Engineer: A tryptophan near the end of the target, a bacteriocin immunity protein, marks the site for this 94-residue minibinder.

The target reads: MVNKTEVVNTMQALVSELQKNHAQSETTSYVSETLQKLKKSDGVAFTGSLQLFFNQANIVKISDNIQLNKEEKTLWRKLFAFNSLGNNLWGASL

The starting binder reads: HASRRLSRRLRRRLRRALLRVARIAKRLGVDPRVFGEEPVREIVRVLDRKGAREPAENVLESLDQFKLTDSPAQAQGIANLGIILQRLARRIAQ

This is the structural model for those sequences.
């Protein structure tokens, strides 16, 4: 099972960086909203919200057409590594 | 518009990545006018003609995070991605 604390801490750091450079972007809003949902959830609700985020976040980023800096890219990749390294919550879906 | 075209390497990577998604879209019954070879060719042509390096890199980096499968659950997400990519290309073509 994915470690909630590590996920939340990584996503919080990403939100902080996104707010510095992309405060008004839909990407920042979406990641921030997801972070709040994850903080308030446990068990299958947490897992489901996280899986939805992994399915949608890159689509939002493409639509937003923003350019992430080096630190934001590092945190983005670190966050998505949870999808690849832990129990594969996303598995067979986009 | 006097911008340089995309590098040959970047253009080829972009087209290859999008065609992989189009092949999955076809197996899932996604309308090829939404996500198929012709829309992919047009998206790549526009980004190449406009020298849209940063948008092309953003698309490639975002697609790298997807775990694409043949699951029917992904059909709607792929269709949405197709609509978003075509919208991006239209904005860039302006």
């Amino acid at each position: 099972m994915v470690n909630k604390t590590e996920v939340v801490n990584t996503m919080q750091a990403l939100v902080s960086e996104l707010q510095k450079n992309h405060a008004q972007s839909e990407t920042t809003s979406y990641v921030s909203e997801t972070l709040q949902k994850l903080k308030k959830s446990d068990g299958v609700a947490f897992t489901g919200s996280l899986q939805l985020f992994f399915n949608q976040a890159n689509i939002v980023k493409i639509s937003d057409n923003i350019q992430l800096n080096k630190e934001e890219k590092t945190l983005w990749r670190k966050l998505f590594a949870f999808n690849s390294l832990g129990n594969n919550l996303w598995g067979a879906s986009l | 518009h006097a911008s340089r075209r995309l590098s040959r390497r970047l253009r080829r990577r972009l087209r290859r990545a999008l065609l992989r998604v189009a092949r999955i879209a076809k197996r899932l019954g996604v309308d090829p006018r939404v996500f198929g070879e012709e829309p992919v060719r047009e998206i790549v042509r526009v980004l190449d003609r406009k020298g849209a390096r940063e948008p092309a890199e953003n698309v490639l980096e975002s697609l790298d995070q997807f775990k694409l499968t043949d699951s029917p659950a992904q059909a709607q997400g792929i269709a949405n991605l197709g609509i978003i990519l075509q919208r991006l290309a239209r904005r860039i073509a302006q």

How do they meet?

Analyst: That tryptophan, W90, meets F66 in the binder's helix 3, while helix 4 lies against target I59, I62, S63 and N65. All structures here are predicted, and the binding outcomes are computed from them rather than measured.

Engineer: Binder F66 rests against target N58, I59 and W90. Gain, loss or no change from F66M?

Analyst: A predicted gain, so it carries forward. Methionine still touches target N58 and I59, and its backbone hydrogen-bonds to W90. The pose shifts, and binder Q65 gains a hydrogen bond to target W76. A flexible chain may let the helix settle better than a rigid ring does.

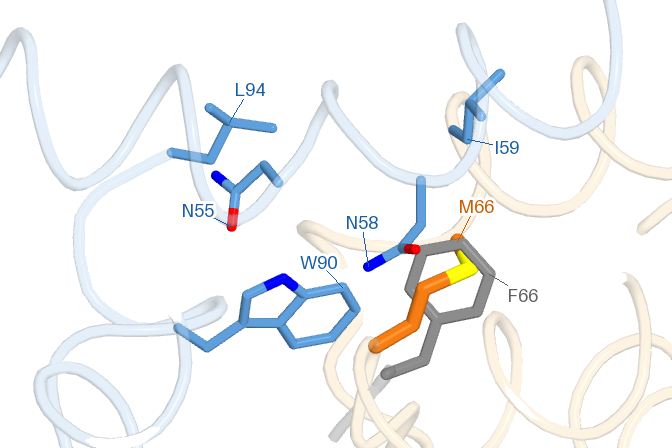
F66M beside target N58, I59 and W90, with the old side chain gray, the new one orange and target residues blue. Dashes in these pictures mark polar contacts in a single prediction; the description keeps to bonds found in a majority of the models.

Engineer: In helix 4, binder I84 contacts target I62 and S63. What's the effect of I84K?

Analyst: Negative, and strongly so in the prediction. No reliable pose emerges. Lysine probably brings a long, charged chain into a tight, partly hydrophobic spot.

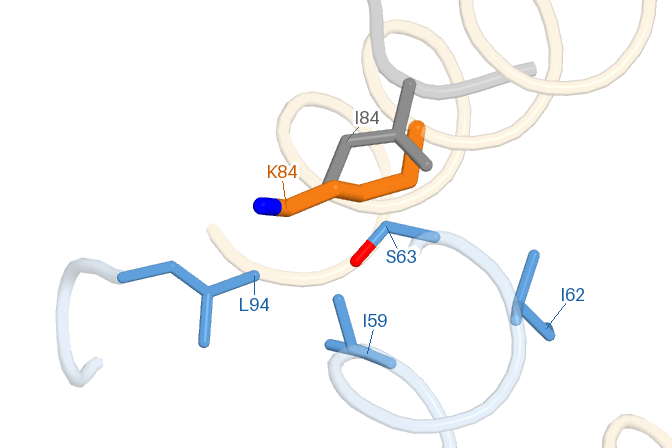
I84K beside target I59, I62 and S63.

Engineer: Binder Q65, in helix 3, hydrogen-bonds to target N58 and W76. Does Q65M leave binding intact?

Analyst: No, predicted binding falls sharply, and the binder's placement becomes uncertain. Methionine has similar reach but no amide, so the likely cost is those hydrogen bonds.

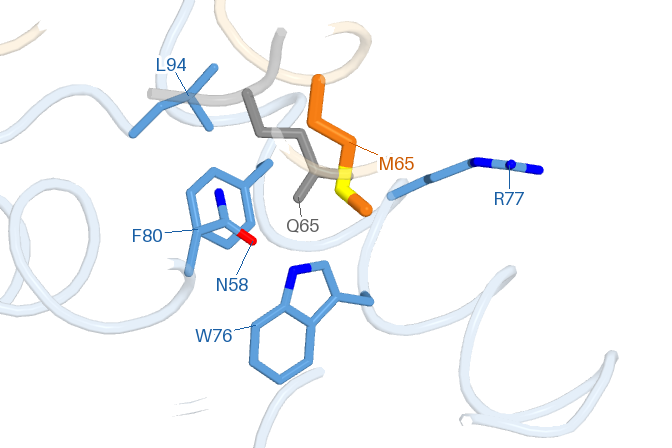
Q65M near target N58, W76 and F80.

Engineer: On the same helix, P55 touches target N65, while M66 meets target N58, I59 and W90. Is P55Y+M66R worth it?

Analyst: Probably not; binding is predicted to fall steeply, with no dependable pose. Tyrosine adds bulk and arginine puts charge by a hydrophobic patch, but either could be responsible.

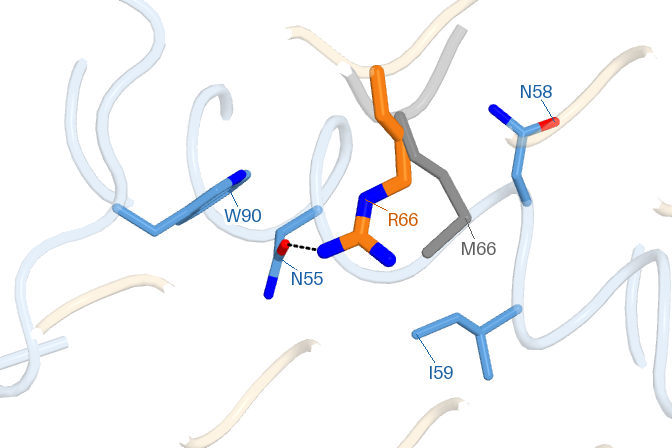
M66R beside target N58, I59 and W90.

Engineer: Binder N58, in helix 3, hydrogen-bonds to target K61. True or false: N58Q binds less well than the best design so far.

Analyst: True, by a wide predicted margin. The complex is too uncertain to read. Glutamine keeps the amide, so its extra length may put that group out of position.

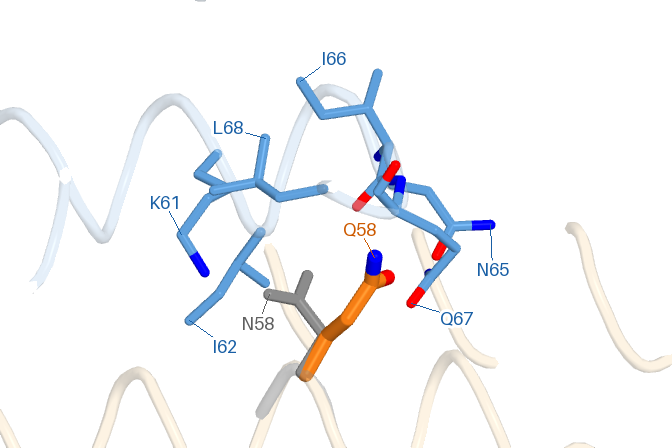
N58Q laid onto the earlier design's pose, near target K61, N65 and Q67.

Engineer: A turn along, binder S62 hydrogen-bonds to target N58 and K61 and sits against I62. Up, down or flat with S62D?

Analyst: Far down in modelled binding, with no clear docking arrangement. Aspartate could in principle pair with target K61, but may be too large or too costly to bury here.

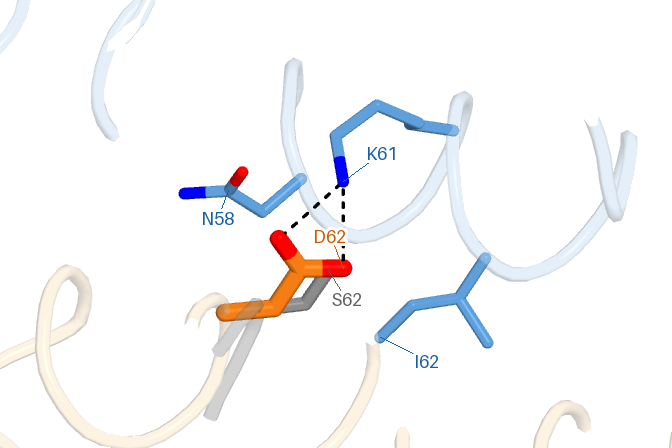
S62D among target N58, K61 and I62.

Engineer: Binder L68, in a loop, leans on target W90. Is L68V a gain, a loss or no change?

Analyst: Essentially no change is predicted, so leucine stays. Valine also reaches target W90, suggesting that a smaller hydrophobic group suffices.

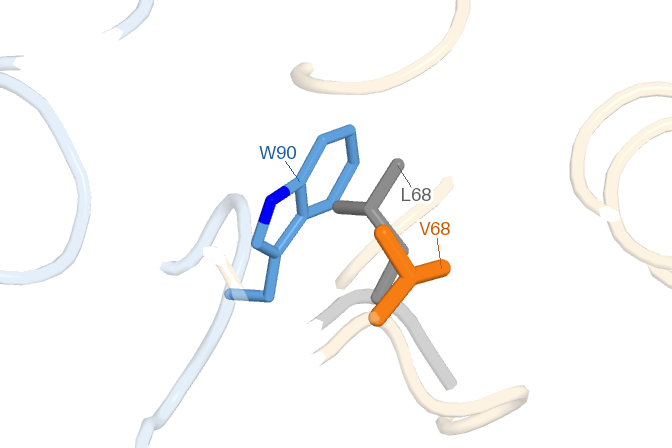
L68V next to target W90.

Engineer: Binder V59, in helix 3, only grazes target I62, and binder I84 contacts target I62 and S63. What's the effect of V59E+I84K?

Analyst: Strongly negative for predicted binding, and the pose is unresolved. I84K does that alone, so this trial says little about V59E.

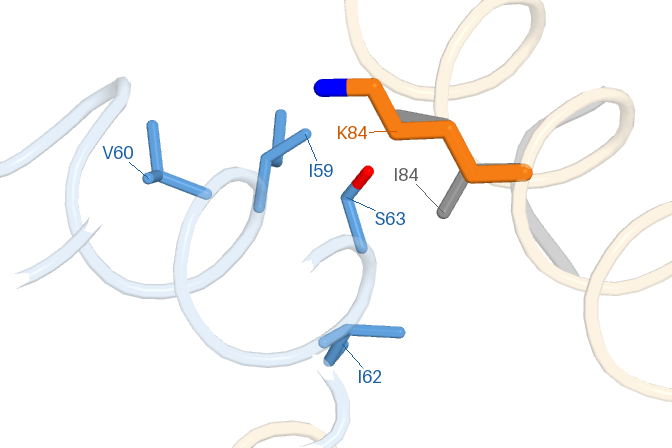
I84K laid onto the earlier design's pose, near target I59, I62 and S63.

Engineer: Binder E54, early in helix 3, lies against target Q67. Does binding hold with E54R?

Analyst: No, it is predicted to suffer badly. Arginine still touches target Q67, but the pose shifts. The charge reversal may matter, though the contacts don't explain the loss.

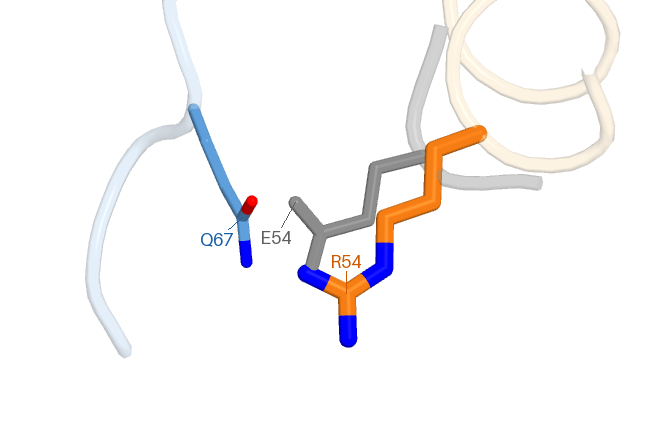
E54R next to target Q67.

Engineer: Binder V59 and I84 both border target I62, the valine only faintly. Is V59F+I84Y worth making?

Analyst: Probably not; a large drop is expected, and no trustworthy pose appears. The aromatic rings may crowd the helices, although their effects can't be separated.

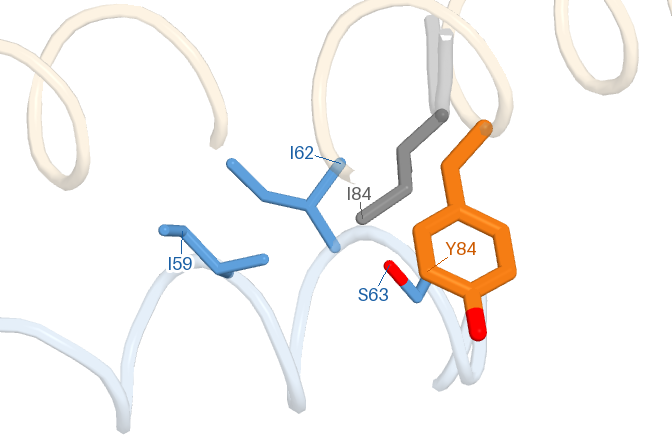
I84Y beside target I59, I62 and S63.

Engineer: In the best design so far, E61 in helix 3 forms a salt bridge with target R77. True or false: E61D weakens binding.

Analyst: False; it is predicted to bind about as well, and glutamate stays. Aspartate keeps the bridge, though binder S62 loses its hydrogen bond to target N58. Charge seems to matter more than length.

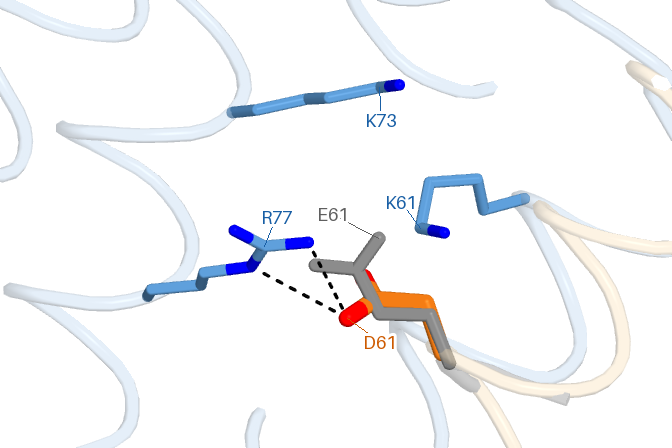
E61D near target K61, K73 and R77.

Engineer: Binder L68 touches target W90, and G77 in helix 4 just brushes target I59. Does L68I+G77T send binding up, down or leave it flat?

Analyst: Up, by the prediction, and both mutations carry forward. I68 has no consistent target contact, while T77 lightly touches target N55, Q56 and I59. Threonine may fill space that glycine leaves empty, but these faint contacts explain little, and neither mutation can take the credit alone.

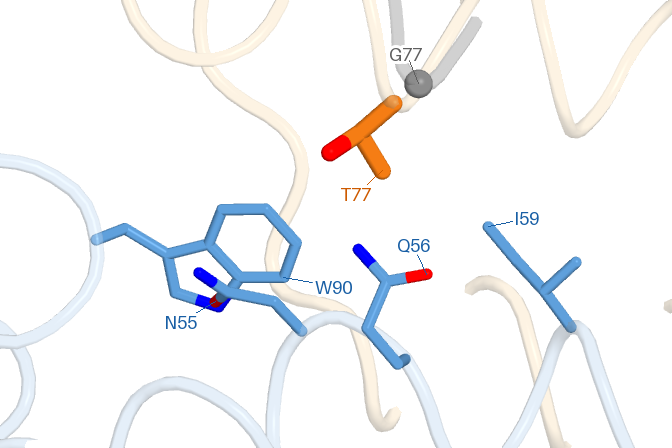
G77T near target N55, Q56, I59 and W90.

Engineer: Binder E61 still pairs with target R77. Gain, loss or no change from E61Q?

Analyst: A predicted loss. Glutamine only skims target K61, K73 and R77, and the salt bridge is gone. Since aspartate is tolerated, this basic patch probably favors a negative charge.

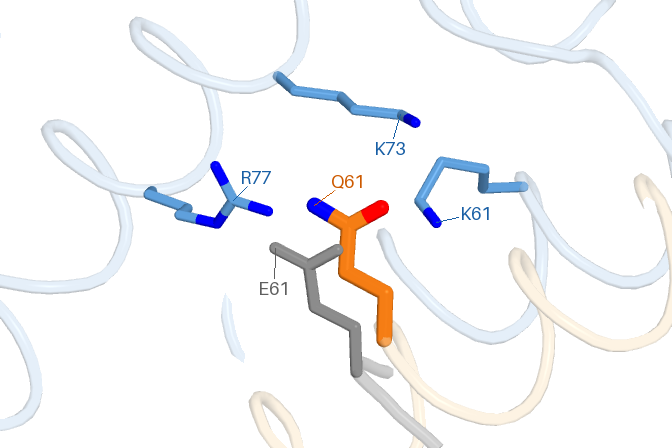
E61Q near target K61, K73 and R77.

Engineer: Binder I84 still sits against target I62 and S63. How does I84A affect binding?

Analyst: Positive, with a large predicted gain, so it joins the best design so far. Alanine nestles against target I59 and S63. Binder L85 now reaches target I62, binder P55 meets target Q67, and binder I68 meets target W90. A small side chain probably lets the surfaces close together, which also fits the lysine and tyrosine trials.

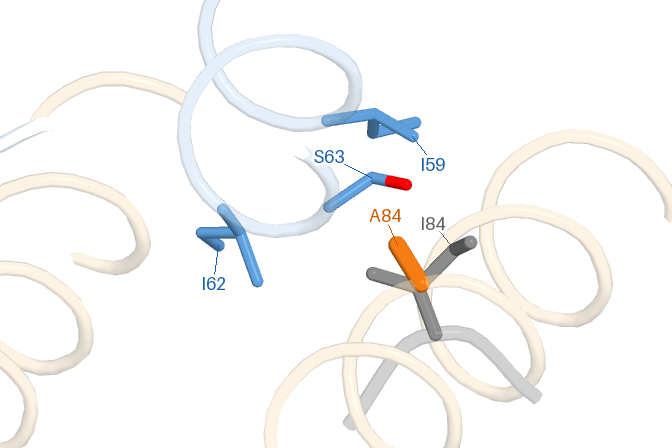
I84A beside target I59, I62 and S63.

Engineer: Binder S62 hydrogen-bonds to target N58 and touches I62. R87, in helix 4, makes a salt bridge with target E26 and a hydrogen bond to S63. Does S62E+R87L leave binding intact?

Analyst: No, modelled binding is much poorer. Glutamate keeps serine's partners and adds a salt bridge to target K61, but leucine makes no lasting contact, and binder P55 loses target Q67. Losing arginine's bonds, crowding at binder position 62, or both could outweigh the new bridge.

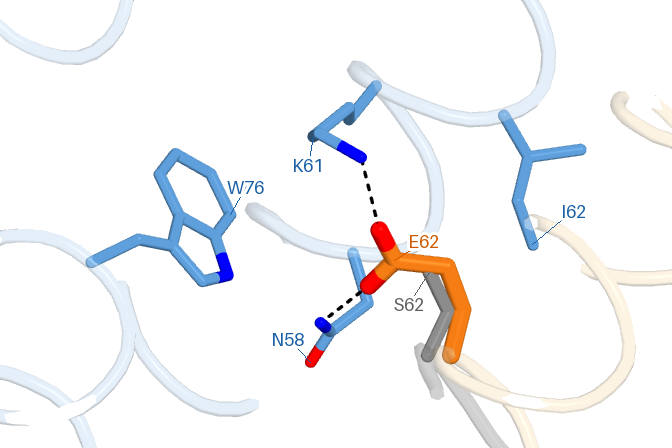
S62E among target N58, K61, I62 and W76.

Engineer: With binder S62 bonded to target N58 and lying against I62, is S62T worthwhile?

Analyst: Probably not; predicted binding drops a long way. Threonine touches both residues but lacks the hydrogen bond. Binder N58 switches its bond from target K61 to Q67, and binder M66 loses target W90. The added methyl group seems to upset a close fit.

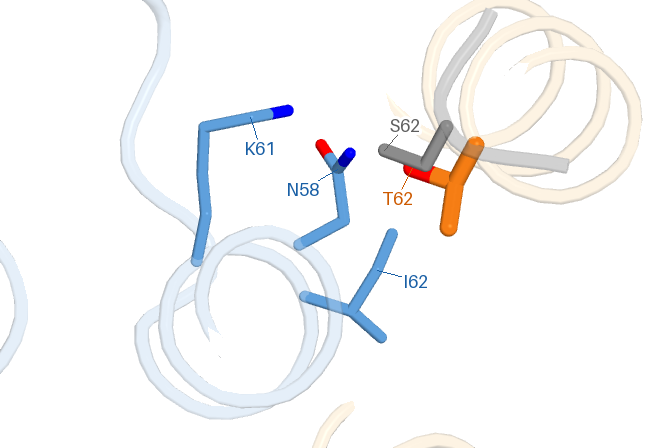
S62T among target N58, K61 and I62.

Engineer: K67, in the binder's loop, has only glancing contact with target W90. True or false: K67R binds less well than the best design so far.

Analyst: False; expected binding is about equal, so lysine stays. Arginine rests on target S84, while binder M66 and I68 lose their contacts with target W90. The new contact may compensate, or those lost may be dispensable.

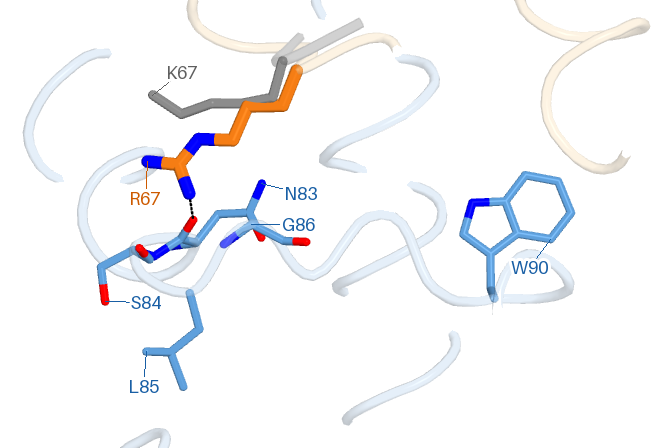
K67R near target N83, S84 and W90.

Engineer: Binder Q74, in helix 4, lies against target W90. Up, down or flat for Q74N?

Analyst: Flat in the prediction, and glutamine stays. Asparagine just brushes target G91, A92 and S93, and binder M66 and I68 again lose target W90. This end of the interface appears to tolerate rearrangement.

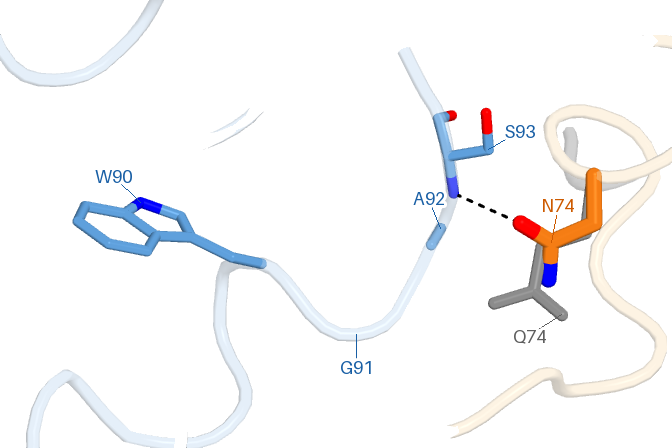
Q74N near target W90, G91, A92 and S93.

Engineer: Which design ranks highest overall?

Analyst: The one carrying F66M+L68I+G77T+I84A. It is predicted to bind far better than the start, with a confidently modelled interface.

Its sequence is: HASRRLSRRLRRRLRRALLRVARIAKRLGVDPRVFGEEPVREIVRVLDRKGAREPAENVLESLDQMKITDSPAQAQTIANLGIALQRLARRIAQ

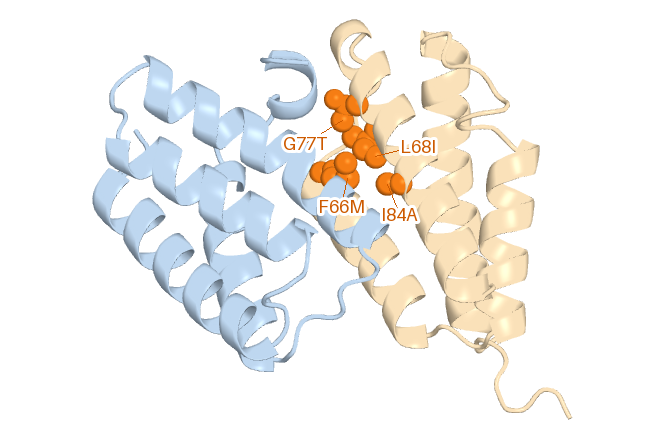
The whole final complex, with the target pale blue, the binder pale orange and side chains that differ from the start as orange spheres.

Engineer: What does this target want from a binder?

Analyst: The predictions favor closely fitted polar groups on helix 3: asparagine at 58 for target K61, serine at 62 for target N58, and glutamine at 65 for target N58 and W76. Binder position 61 does best with an acid facing target R77, and 66 prefers methionine to phenylalanine.

On helix 4, they favor a small alanine at 84, with binder L81, L85 and L88 covering target I59 and I62. Binder R87 pairs with target E26, and both it and binder R91 hydrogen-bond to target S63, though neither is tested alone. Binder I68 and T77 are favored as a pair beside target W90, where conservative mutations are tolerated.

They argue against enlarging binder positions 58 or 62, putting long or bulky side chains at 84, removing the amide at 65, neutralizing 61, or placing arginine at 54.